# Nanobody substitutions at the surface of a Cryobacterium LysM domain-containing protein

A leucine flanked by charged residues on a helix marks the site examined here on the target, a LysM domain-containing protein from Cryobacterium. The binder is a nanobody (VHH). All structures and effects on binding are computed estimates, plausible at best, and none has been measured.

Target sequence: MSATTEPSGFKFEPRAFSATPRQFGKSSKPLRPAAGYSESDLRFVAAQLQHRVANVVREELLDVPMTLEGFVNSLRPPPPGMTYDRLVRIQRGETLMQIADLMNWAQQFSAIRALLADEQSWMPVDRVDPPLEVTLER

Starting nanobody sequence: EVQLVESGGGLVQTGDSLRLSCAASGSAFSDNYAAWFRQAPGKQRELVARVNSEGSTKYADFAKVRFTISRDTAKQTVYLQMSSLRPEDTAVYYCAVLDIFPFYWGQGTQVTVSS

Computed backbone of the complex, before any changes:
Amino acid sequence: MSATTEPSGFKFEPRAFSATPRQFGKSSKPLRPAAGYSESDLRFVAAQLQHRVANVVREELLDVPMTLEGFVNSLRPPPPGMTYDRLVRIQRGETLMQIADLMNWAQQFSAIRALLADEQSWMPVDRVDPPLEVTLER
Amino acid sequence: EVQLVESGGGLVQTGDSLRLSCAASGSAFSDNYAAWFRQAPGKQRELVARVNSEGSTKYADFAKVRFTISRDTAKQTVYLQMSSLRPEDTAVYYCAVLDIFPFYWGQGTQVTVSS
């Protein structure tokens, strides 16, 4: 694998870390890591949370009912960057959900707050980050 | 690109049972949520029940005991079995399928429960 083909920093497509990218955001079951990635890879951990959030958002919007476009059109004023096209890409795992997006959904739906509190559904129990022994890679 | 056709509505008596069907055509049915909603005259459309692609269900409080949602992936069909019907259940019942994008809605089927 070439270093020039890898994303720099933590900008990545979350769905690319799933063994089944087309199922991103569409299932209540956890993602399985794509070949070559571990469950403790921080990019996969982020993808797992985003996948869970995306599915819960689908469920909550359906229950209202409200389309994602309808949700965006109800915002007054819309937060900067909270556009239909961007949210669709986030739901599909094509671009990374930002913390502000997560906080928006947590304010909207108690189910998102419950998901965050149930960390076992999306985070490996024992590790978050490796120690700083890899600081020379910056 | 998903088309939905509801059937099975009609006029029934209080206490009767009725089974609604929703036939789906087009791509991606197996990956989507399927749901039944209802809308009584002058009221907002409300969820009756939903089922995801893995068979997990959710019911509105009024439906938990008396109604059952199910799906048959091979036939691309969603069912709503309604039992112990009451005049309050009178409504147009809509099938819906949700991809990540917009909902797909059927045209609705009328259910009328006479006392």

Numbering is sequential along each chain and follows no antibody scheme. In the starting model, that leucine, target Leu62, lies against binder Tyr33, Ala35, Phe37, Arg50, Leu98 and Phe103. Each trial modifies the current lead, the best design so far, and is compared with it.

## Trial 1: D31Q/L98Y

Binder Asp31 in CDR1 hydrogen-bonds to target Gln23. Binder Leu98 in CDR3 rests against target Arg58 and Leu62, and its backbone hydrogen-bonds to that arginine. In terms of binding the target, D31Q/L98Y is predicted to make the binder inferior to the current lead. The variant cannot be placed reliably on the target. Tyrosine may crowd the helix, but neither substitution is tested alone.

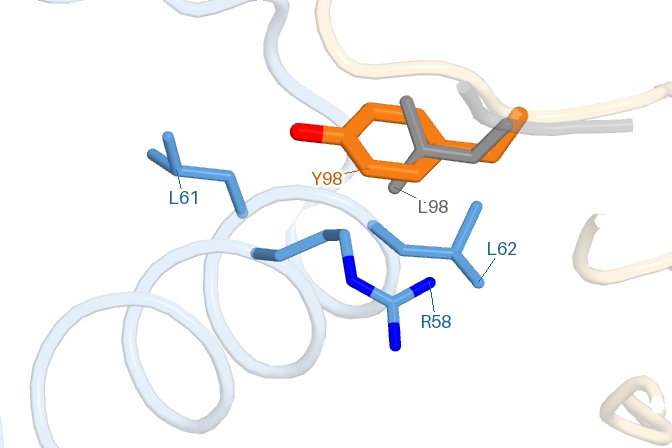
L98Y is shown with the old side chain in gray, the new one in orange, and target Arg58, Leu61 and Leu62 in blue. Throughout, dashed lines are the polar contacts of just the one model drawn; some don't hold up in repeat predictions, and the text doesn't count them.

## Trial 2: F101Y

Binder Phe101 in CDR3 only grazes target Tyr84, Val88 and Arg92. The F101Y variant is expected to keep the affinity of the current lead and is not adopted. The tyrosine packs against Val88 and Arg92 and hydrogen-bonds to the latter, while binder Glu54 loses its hydrogen bond to target Ser28. These changes may cancel.

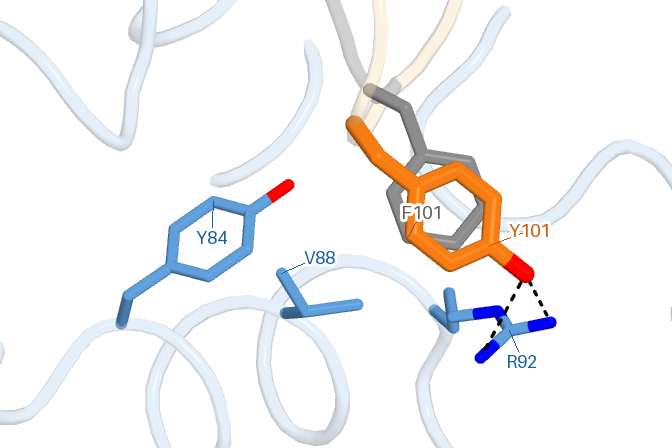
F101Y is shown with target Tyr84, Val88 and Arg92.

## Trial 3: R50M

Binder Arg50 in CDR2 lies across target Glu59, Leu62 and Asp63, forming salt bridges with the acids. The prediction for R50M is this: it binds the target worse. No dependable pose emerges. Methionine offers a long nonpolar chain but probably leaves the carboxylates without a polar partner.

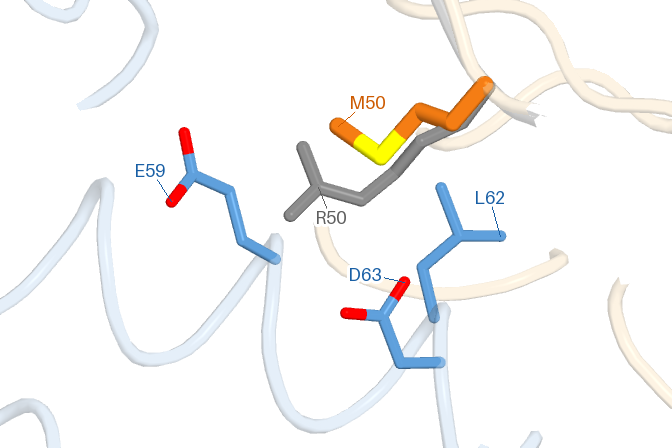
R50M is laid onto the earlier design's pose beside target Glu59, Leu62 and Asp63.

## Trial 4: D99Y/F103Y

In CDR3, binder Asp99 forms a salt bridge with target Lys26, and binder Phe103 covers target Leu62, Pro65 and Met66. In modelled binding, D99Y/F103Y makes the binder far inferior to the current lead. Its placement is uncertain. Removing the charge pair, pressing a hydroxyl into a nonpolar patch, or both could be responsible.

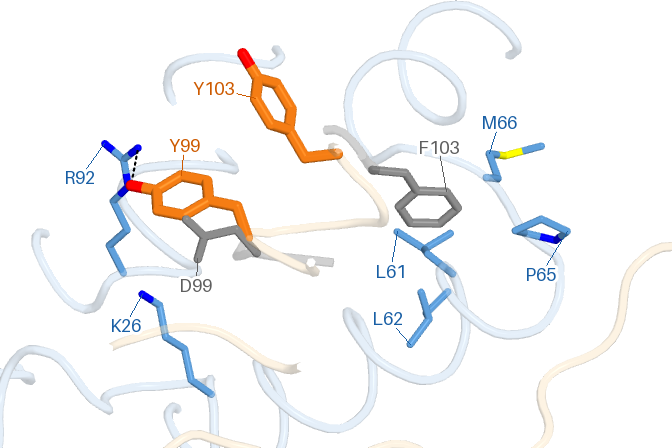
D99Y/F103Y is shown with target Lys26, Leu62, Pro65 and Met66.

## Trial 5: L98S

Binder Leu98 contacts target Arg58 and Leu62, with a backbone hydrogen bond to Arg58. The L98S variant is predicted to gain affinity for the target and becomes the current lead. Serine only brushes Leu62, and binder Ala35 loses its contact with that leucine. The contacts alone do not explain the gain, although a smaller side chain may let CDR3 settle more comfortably.

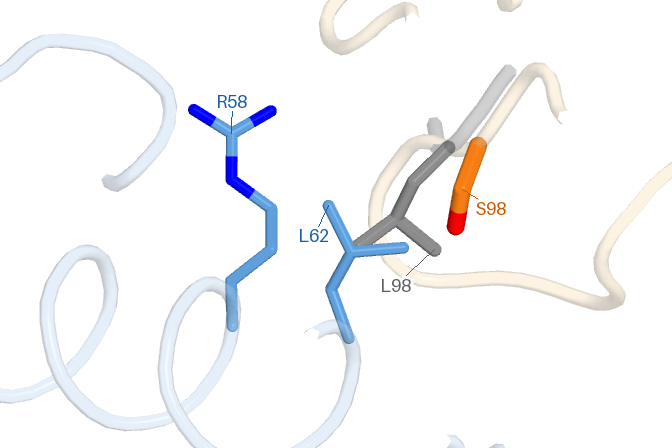
L98S is shown with target Arg58 and Leu62.

## Trial 6: E54W

Binder Glu54 in CDR2 meets a target loop, hydrogen-bonding to Ser27 and leaning on Ser27 and Lys29. For E54W, the computed result is that it binds the target far worse. Tryptophan contacts target Ser28, Lys29 and Pro30 and hydrogen-bonds to Ser28, while binder Tyr33 loses its hydrogen bond to target Asn55. This serine- and lysine-rich loop probably suits an acid better than a bulky ring.

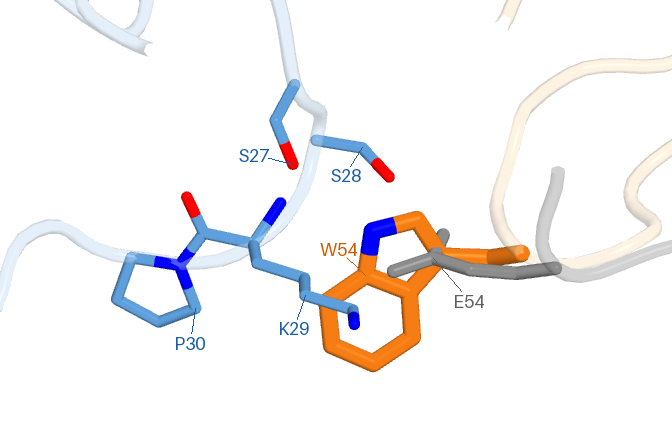
E54W is shown with target Ser27, Ser28, Lys29 and Pro30, with the old binder laid onto the new pose.

## Trial 7: F101Y

With L98S in place, binder Phe101 packs against target Val88 and Arg92. In predicted binding, F101Y leaves the binder on par with the current lead, and it is not retained. The ring now meets target Leu68 and Gln91, with a hydrogen bond to Gln91, apparently trading one set of contacts for another of similar worth.

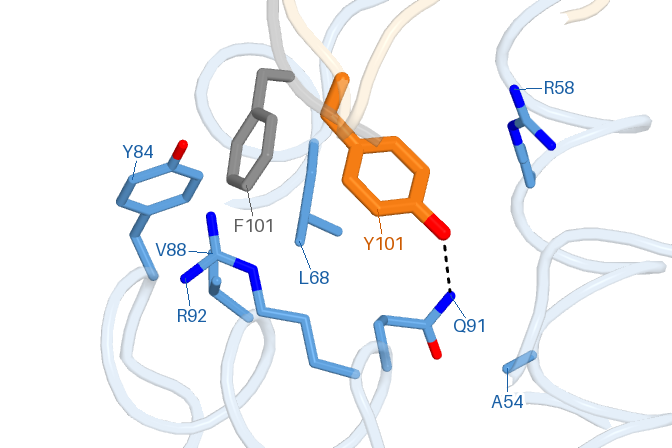
F101Y is shown with target Leu68, Val88, Gln91 and Arg92.

## Trial 8: Y33W

Binder Tyr33 in CDR1 hydrogen-bonds to target Asn55 and Glu59 and lies against Arg58, Glu59 and Leu62. The Y33W variant is expected to lose much of its affinity for the target. No reliable pose is found. Tryptophan is larger and lacks the hydroxyl, so it probably cannot reproduce this combination of packing and polar contact.

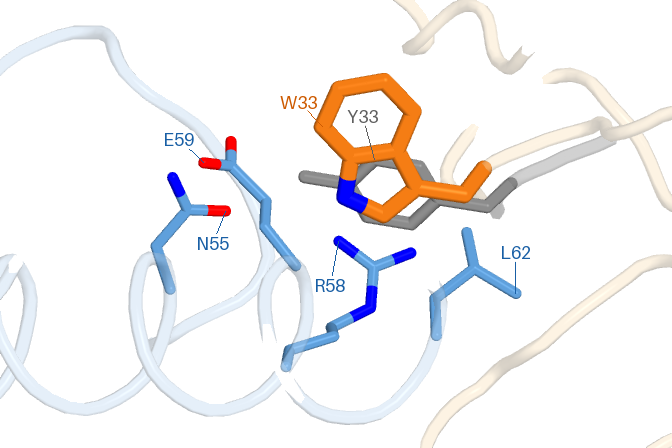
Y33W is shown with target Asn55, Arg58, Glu59 and Leu62.

## Trial 9: N32D/F101Y

Binder Asn32 in CDR1 skims target Lys26 and Arg58, while binder Phe101 rests on target Val88 and Arg92. The prediction for N32D/F101Y is as follows: it binds the target worse. The aspartate forms a salt bridge with Arg58, and the tyrosine contacts target Leu68 and Val88. Because F101Y alone is neutral, N32D or the pairing is the likely cause, though the contacts do not reveal why.

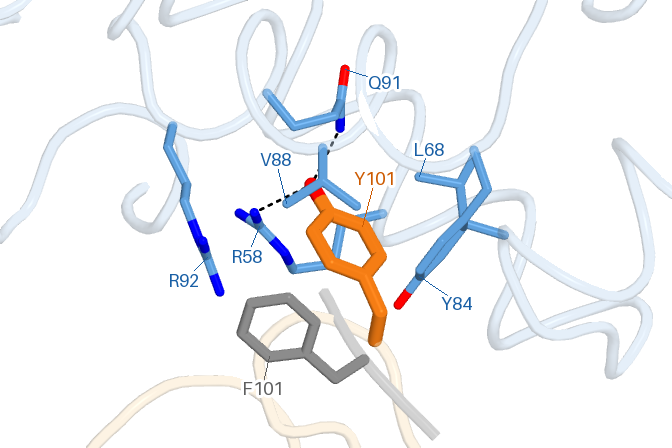
F101Y is shown with target Arg58, Leu68, Val88 and Arg92.

## Trial 10: Y33E

Binder Tyr33 spans target Asn55, Arg58, Glu59 and Leu62. In terms of binding the target, Y33E is predicted to make the binder far inferior to the current lead. The variant has no well-defined placement. Glutamate removes the aromatic surface and may be repelled by target Glu59, despite the nearby arginine.

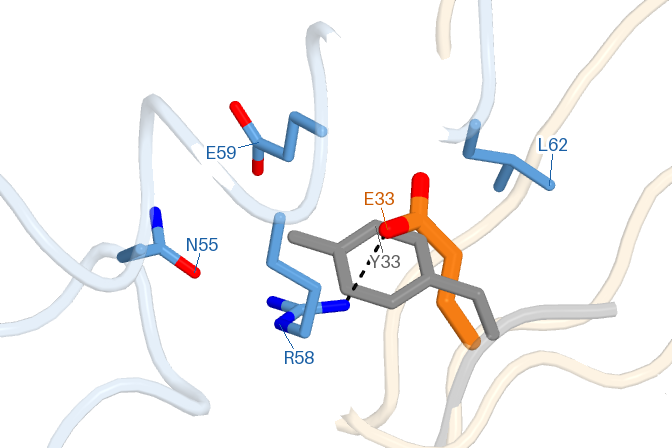
Y33E is shown with target Asn55, Arg58, Glu59 and Leu62.

## Trial 11: Y33W/S56A

Binder Tyr33 lies along the target helix, bonded to Asn55 and Glu59, and binder Ser56 in CDR2 just reaches target Ser28. The Y33W/S56A variant is predicted to lose affinity. Tryptophan still packs against target Arg58, Glu59 and Leu62 but makes no hydrogen bonds, a plausible cause of the loss, and alanine has no persistent contact. Elsewhere, binder Ser98 gains a backbone hydrogen bond to target Arg58, binder Phe101 meets target Tyr84, and binder Phe103 leaves target Met66.

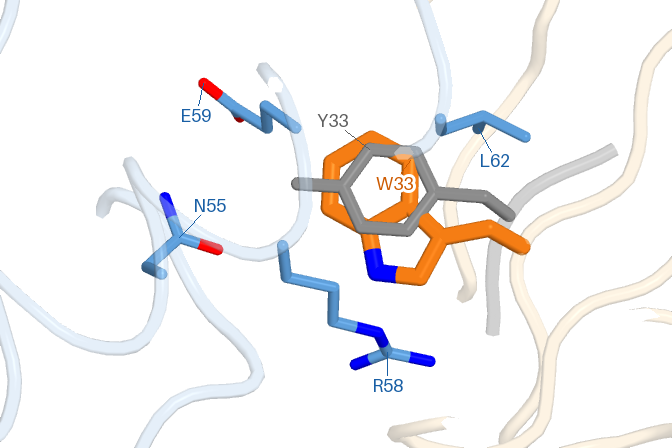
Y33W is shown beside target Asn55, Arg58, Glu59 and Leu62.

## Trial 12: N52D

Binder Asn52 in CDR2 makes marginal contact with target Ser28. For N52D, the modelled result is that it binds the target about the same, so the current lead stands. Aspartate hydrogen-bonds to the side chain and backbone of Ser28, and binder Ser56 also bonds to that serine. These bonds may only repay the cost of taking polar groups out of water.

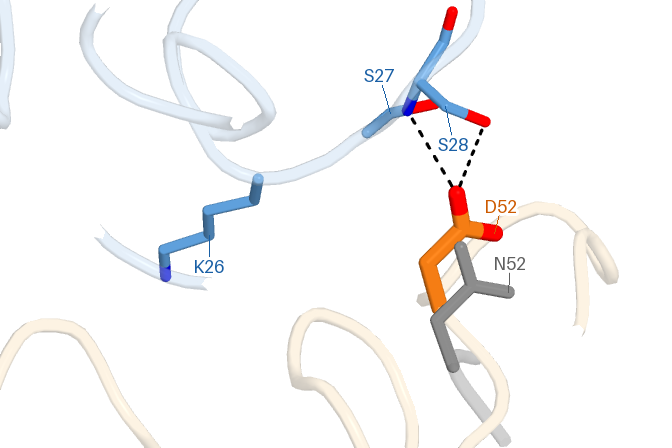
N52D is shown with target Lys26, Ser27 and Ser28.

## Trial 13: F103W

Binder Phe103 sits on target Leu62, Pro65, Met66 and Thr67. In computed binding, F103W makes the binder far inferior to the current lead. Tryptophan touches the same residues, but binder Trp105 in the framework loses contact with target Pro65. The larger ring may hold the neighboring framework away from the target.

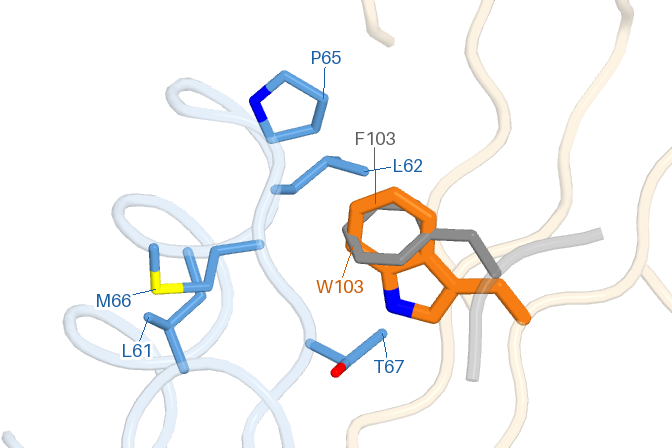
F103W is shown with target Leu62, Pro65, Met66 and Thr67.

## Trial 14: S53P/P102A

Binder Ser53 in CDR2 has no lasting target contact, and binder Pro102 in CDR3 grazes target Thr67. The S53P/P102A variant is expected to gain affinity and becomes the current lead. Neither new side chain adds contacts, but binder Ile100 gains a main-chain hydrogen bond with the backbone of target Leu68, while binder Phe37 leaves target Leu62. Proline restricts the backbone, so altered loop shape is a plausible explanation, with neither substitution separately creditable.

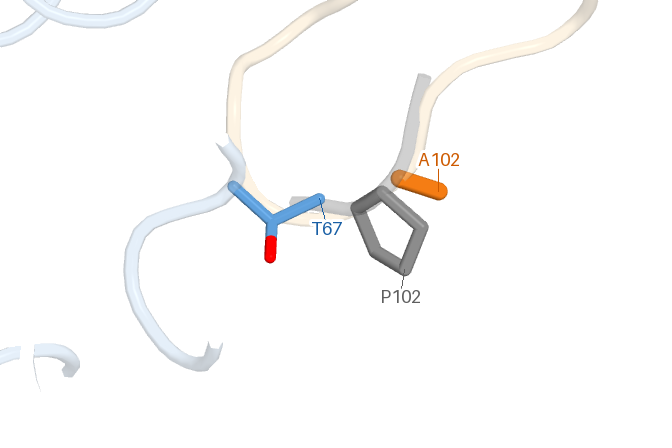
P102A is shown with target Thr67.

## Trial 15: R50H

Binder Arg50 pairs with target Glu59 and Asp63 and lies against Leu62. The prediction for R50H is this: it binds the target about the same. Arginine is therefore kept. Histidine packs against Glu59 and Leu62 and hydrogen-bonds to Asp63. Together with R50M, this suggests that a polar partner for the acids matters more than a full positive charge.

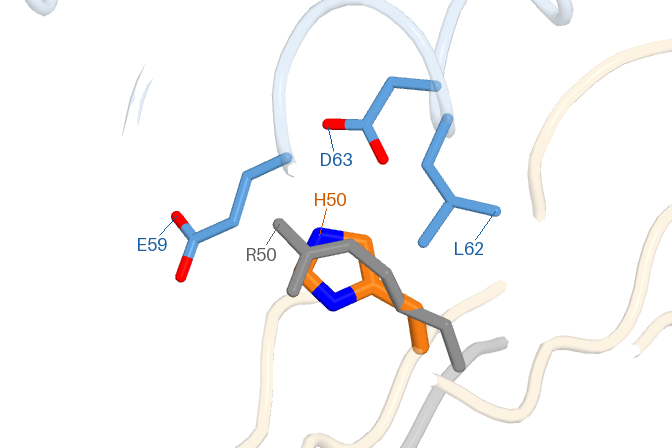
R50H is shown with target Glu59, Leu62 and Asp63.

## Trial 16: E54D/F103I

Binder Glu54 hydrogen-bonds to target Ser27 and Ser28 and touches Lys29, while binder Phe103 covers target Leu62, Pro65, Met66 and Thr67. In predicted binding, E54D/F103I makes the binder superior to the current lead, which it replaces. Aspartate keeps the serine bonds, leaves Lys29 and adds a bond to the Ser28 backbone. Isoleucine covers the same patch as phenylalanine.

Elsewhere, binder Asp31 bonds to target Gln23 and binder Phe37 returns to target Leu62. Binder Tyr33 gains contact with target Lys26, giving up its bond to Glu59 and its packing with Leu62. Smaller side chains may allow a closer fit, but their contributions cannot be separated.

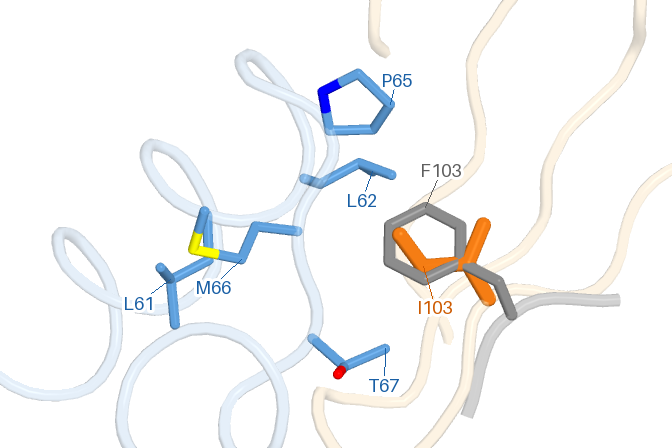
F103I is shown with target Leu62, Pro65, Met66 and Thr67.

## Trial 17: I100D

Binder Ile100 in CDR3 contacts target Arg58, Leu61, Leu68 and Gln91 and shares a backbone hydrogen bond with Leu68. The I100D variant is predicted to gain affinity and becomes the current lead. Aspartate instead forms salt bridges with target Arg58 and Arg92, and its backbone bonds to target Tyr84. Binder Ala35 regains target Leu62, whereas binder Asp99 loses its backbone bond to target Arg58 and binder Phe101 leaves target Val88 and Arg92. Charge pairing with the arginines probably outweighs the lost contacts.

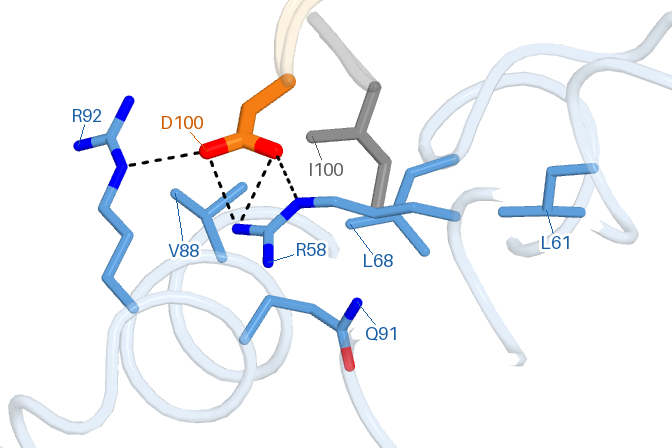
I100D is shown with target Arg58, Leu61, Leu68, Gln91 and Arg92.

## Trial 18: D54W

Binder Asp54 hydrogen-bonds to target Ser27 and Ser28, including the Ser28 backbone. For D54W, the computed result is that it binds the target far worse. Tryptophan lies against target Gln23, Lys26, Ser27 and Lys29 without hydrogen bonds. Binder Asp31 releases target Gln23, and binder Tyr33 exchanges target Gly25 and Lys26 for Glu59 and Leu62. As with E54W, a large ring appears to disturb the polar contacts around this loop.

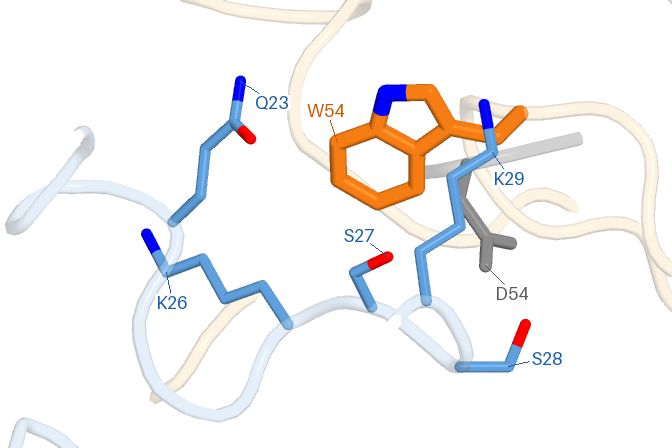
D54W is shown with target Gln23, Lys26, Ser27, Ser28 and Lys29.

## The final design: S53P/E54D/L98S/I100D/P102A/F103I

The best design is the one from trial 17. It is predicted to bind far better than the starting nanobody, and its interface is modelled with confidence.

Final nanobody sequence: EVQLVESGGGLVQTGDSLRLSCAASGSAFSDNYAAWFRQAPGKQRELVARVNPDGSTKYADFAKVRFTISRDTAKQTVYLQMSSLRPEDTAVYYCAVSDDFAIYWGQGTQVTVSS

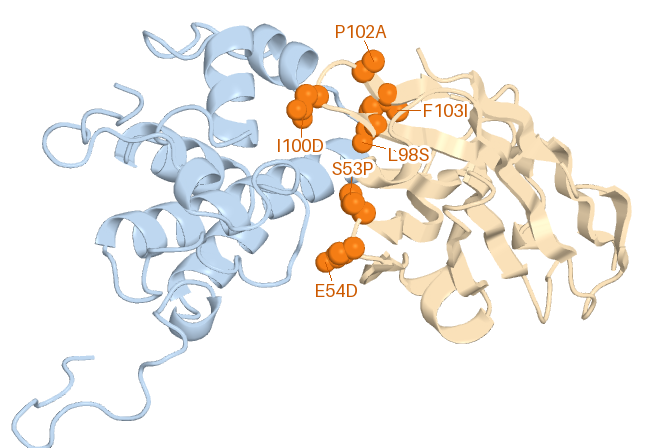
The final complex is shown with the target in pale blue, the binder in pale orange, and side chains that differ from the start as orange spheres.

## What the predictions favor against this target

The predictions favor a nonpolar center of modest bulk, bordered by matched polar groups. Binder Ala35, Phe37, Ser98 and Ile103 surround target Leu62, and binder Trp105 rests on target Pro65. Binder position 98 does better with serine than with leucine, and position 103 accepts phenylalanine or isoleucine, the latter tested only alongside E54D.

Around this center, binder position 33 favors tyrosine, which both packs and hydrogen-bonds. Binder position 50 favors a hydrogen-bond donor, arginine or histidine, facing target Glu59 and Asp63, with binder Lys58 also pairing with Asp63. An acid suits binder position 54, against target Ser27 and Ser28, and aspartate suits binder position 100, between target Arg58 and Arg92. Binder Pro53 and Ala102 are favored as a pair, possibly through loop shape.

The predictions argue against tryptophan at binder positions 33, 54 and 103, glutamate at 33 and methionine at 50. They also caution against judging a substitution by its new contacts alone, since the hydrogen bonds added by F101Y and N52D bring no predicted gain.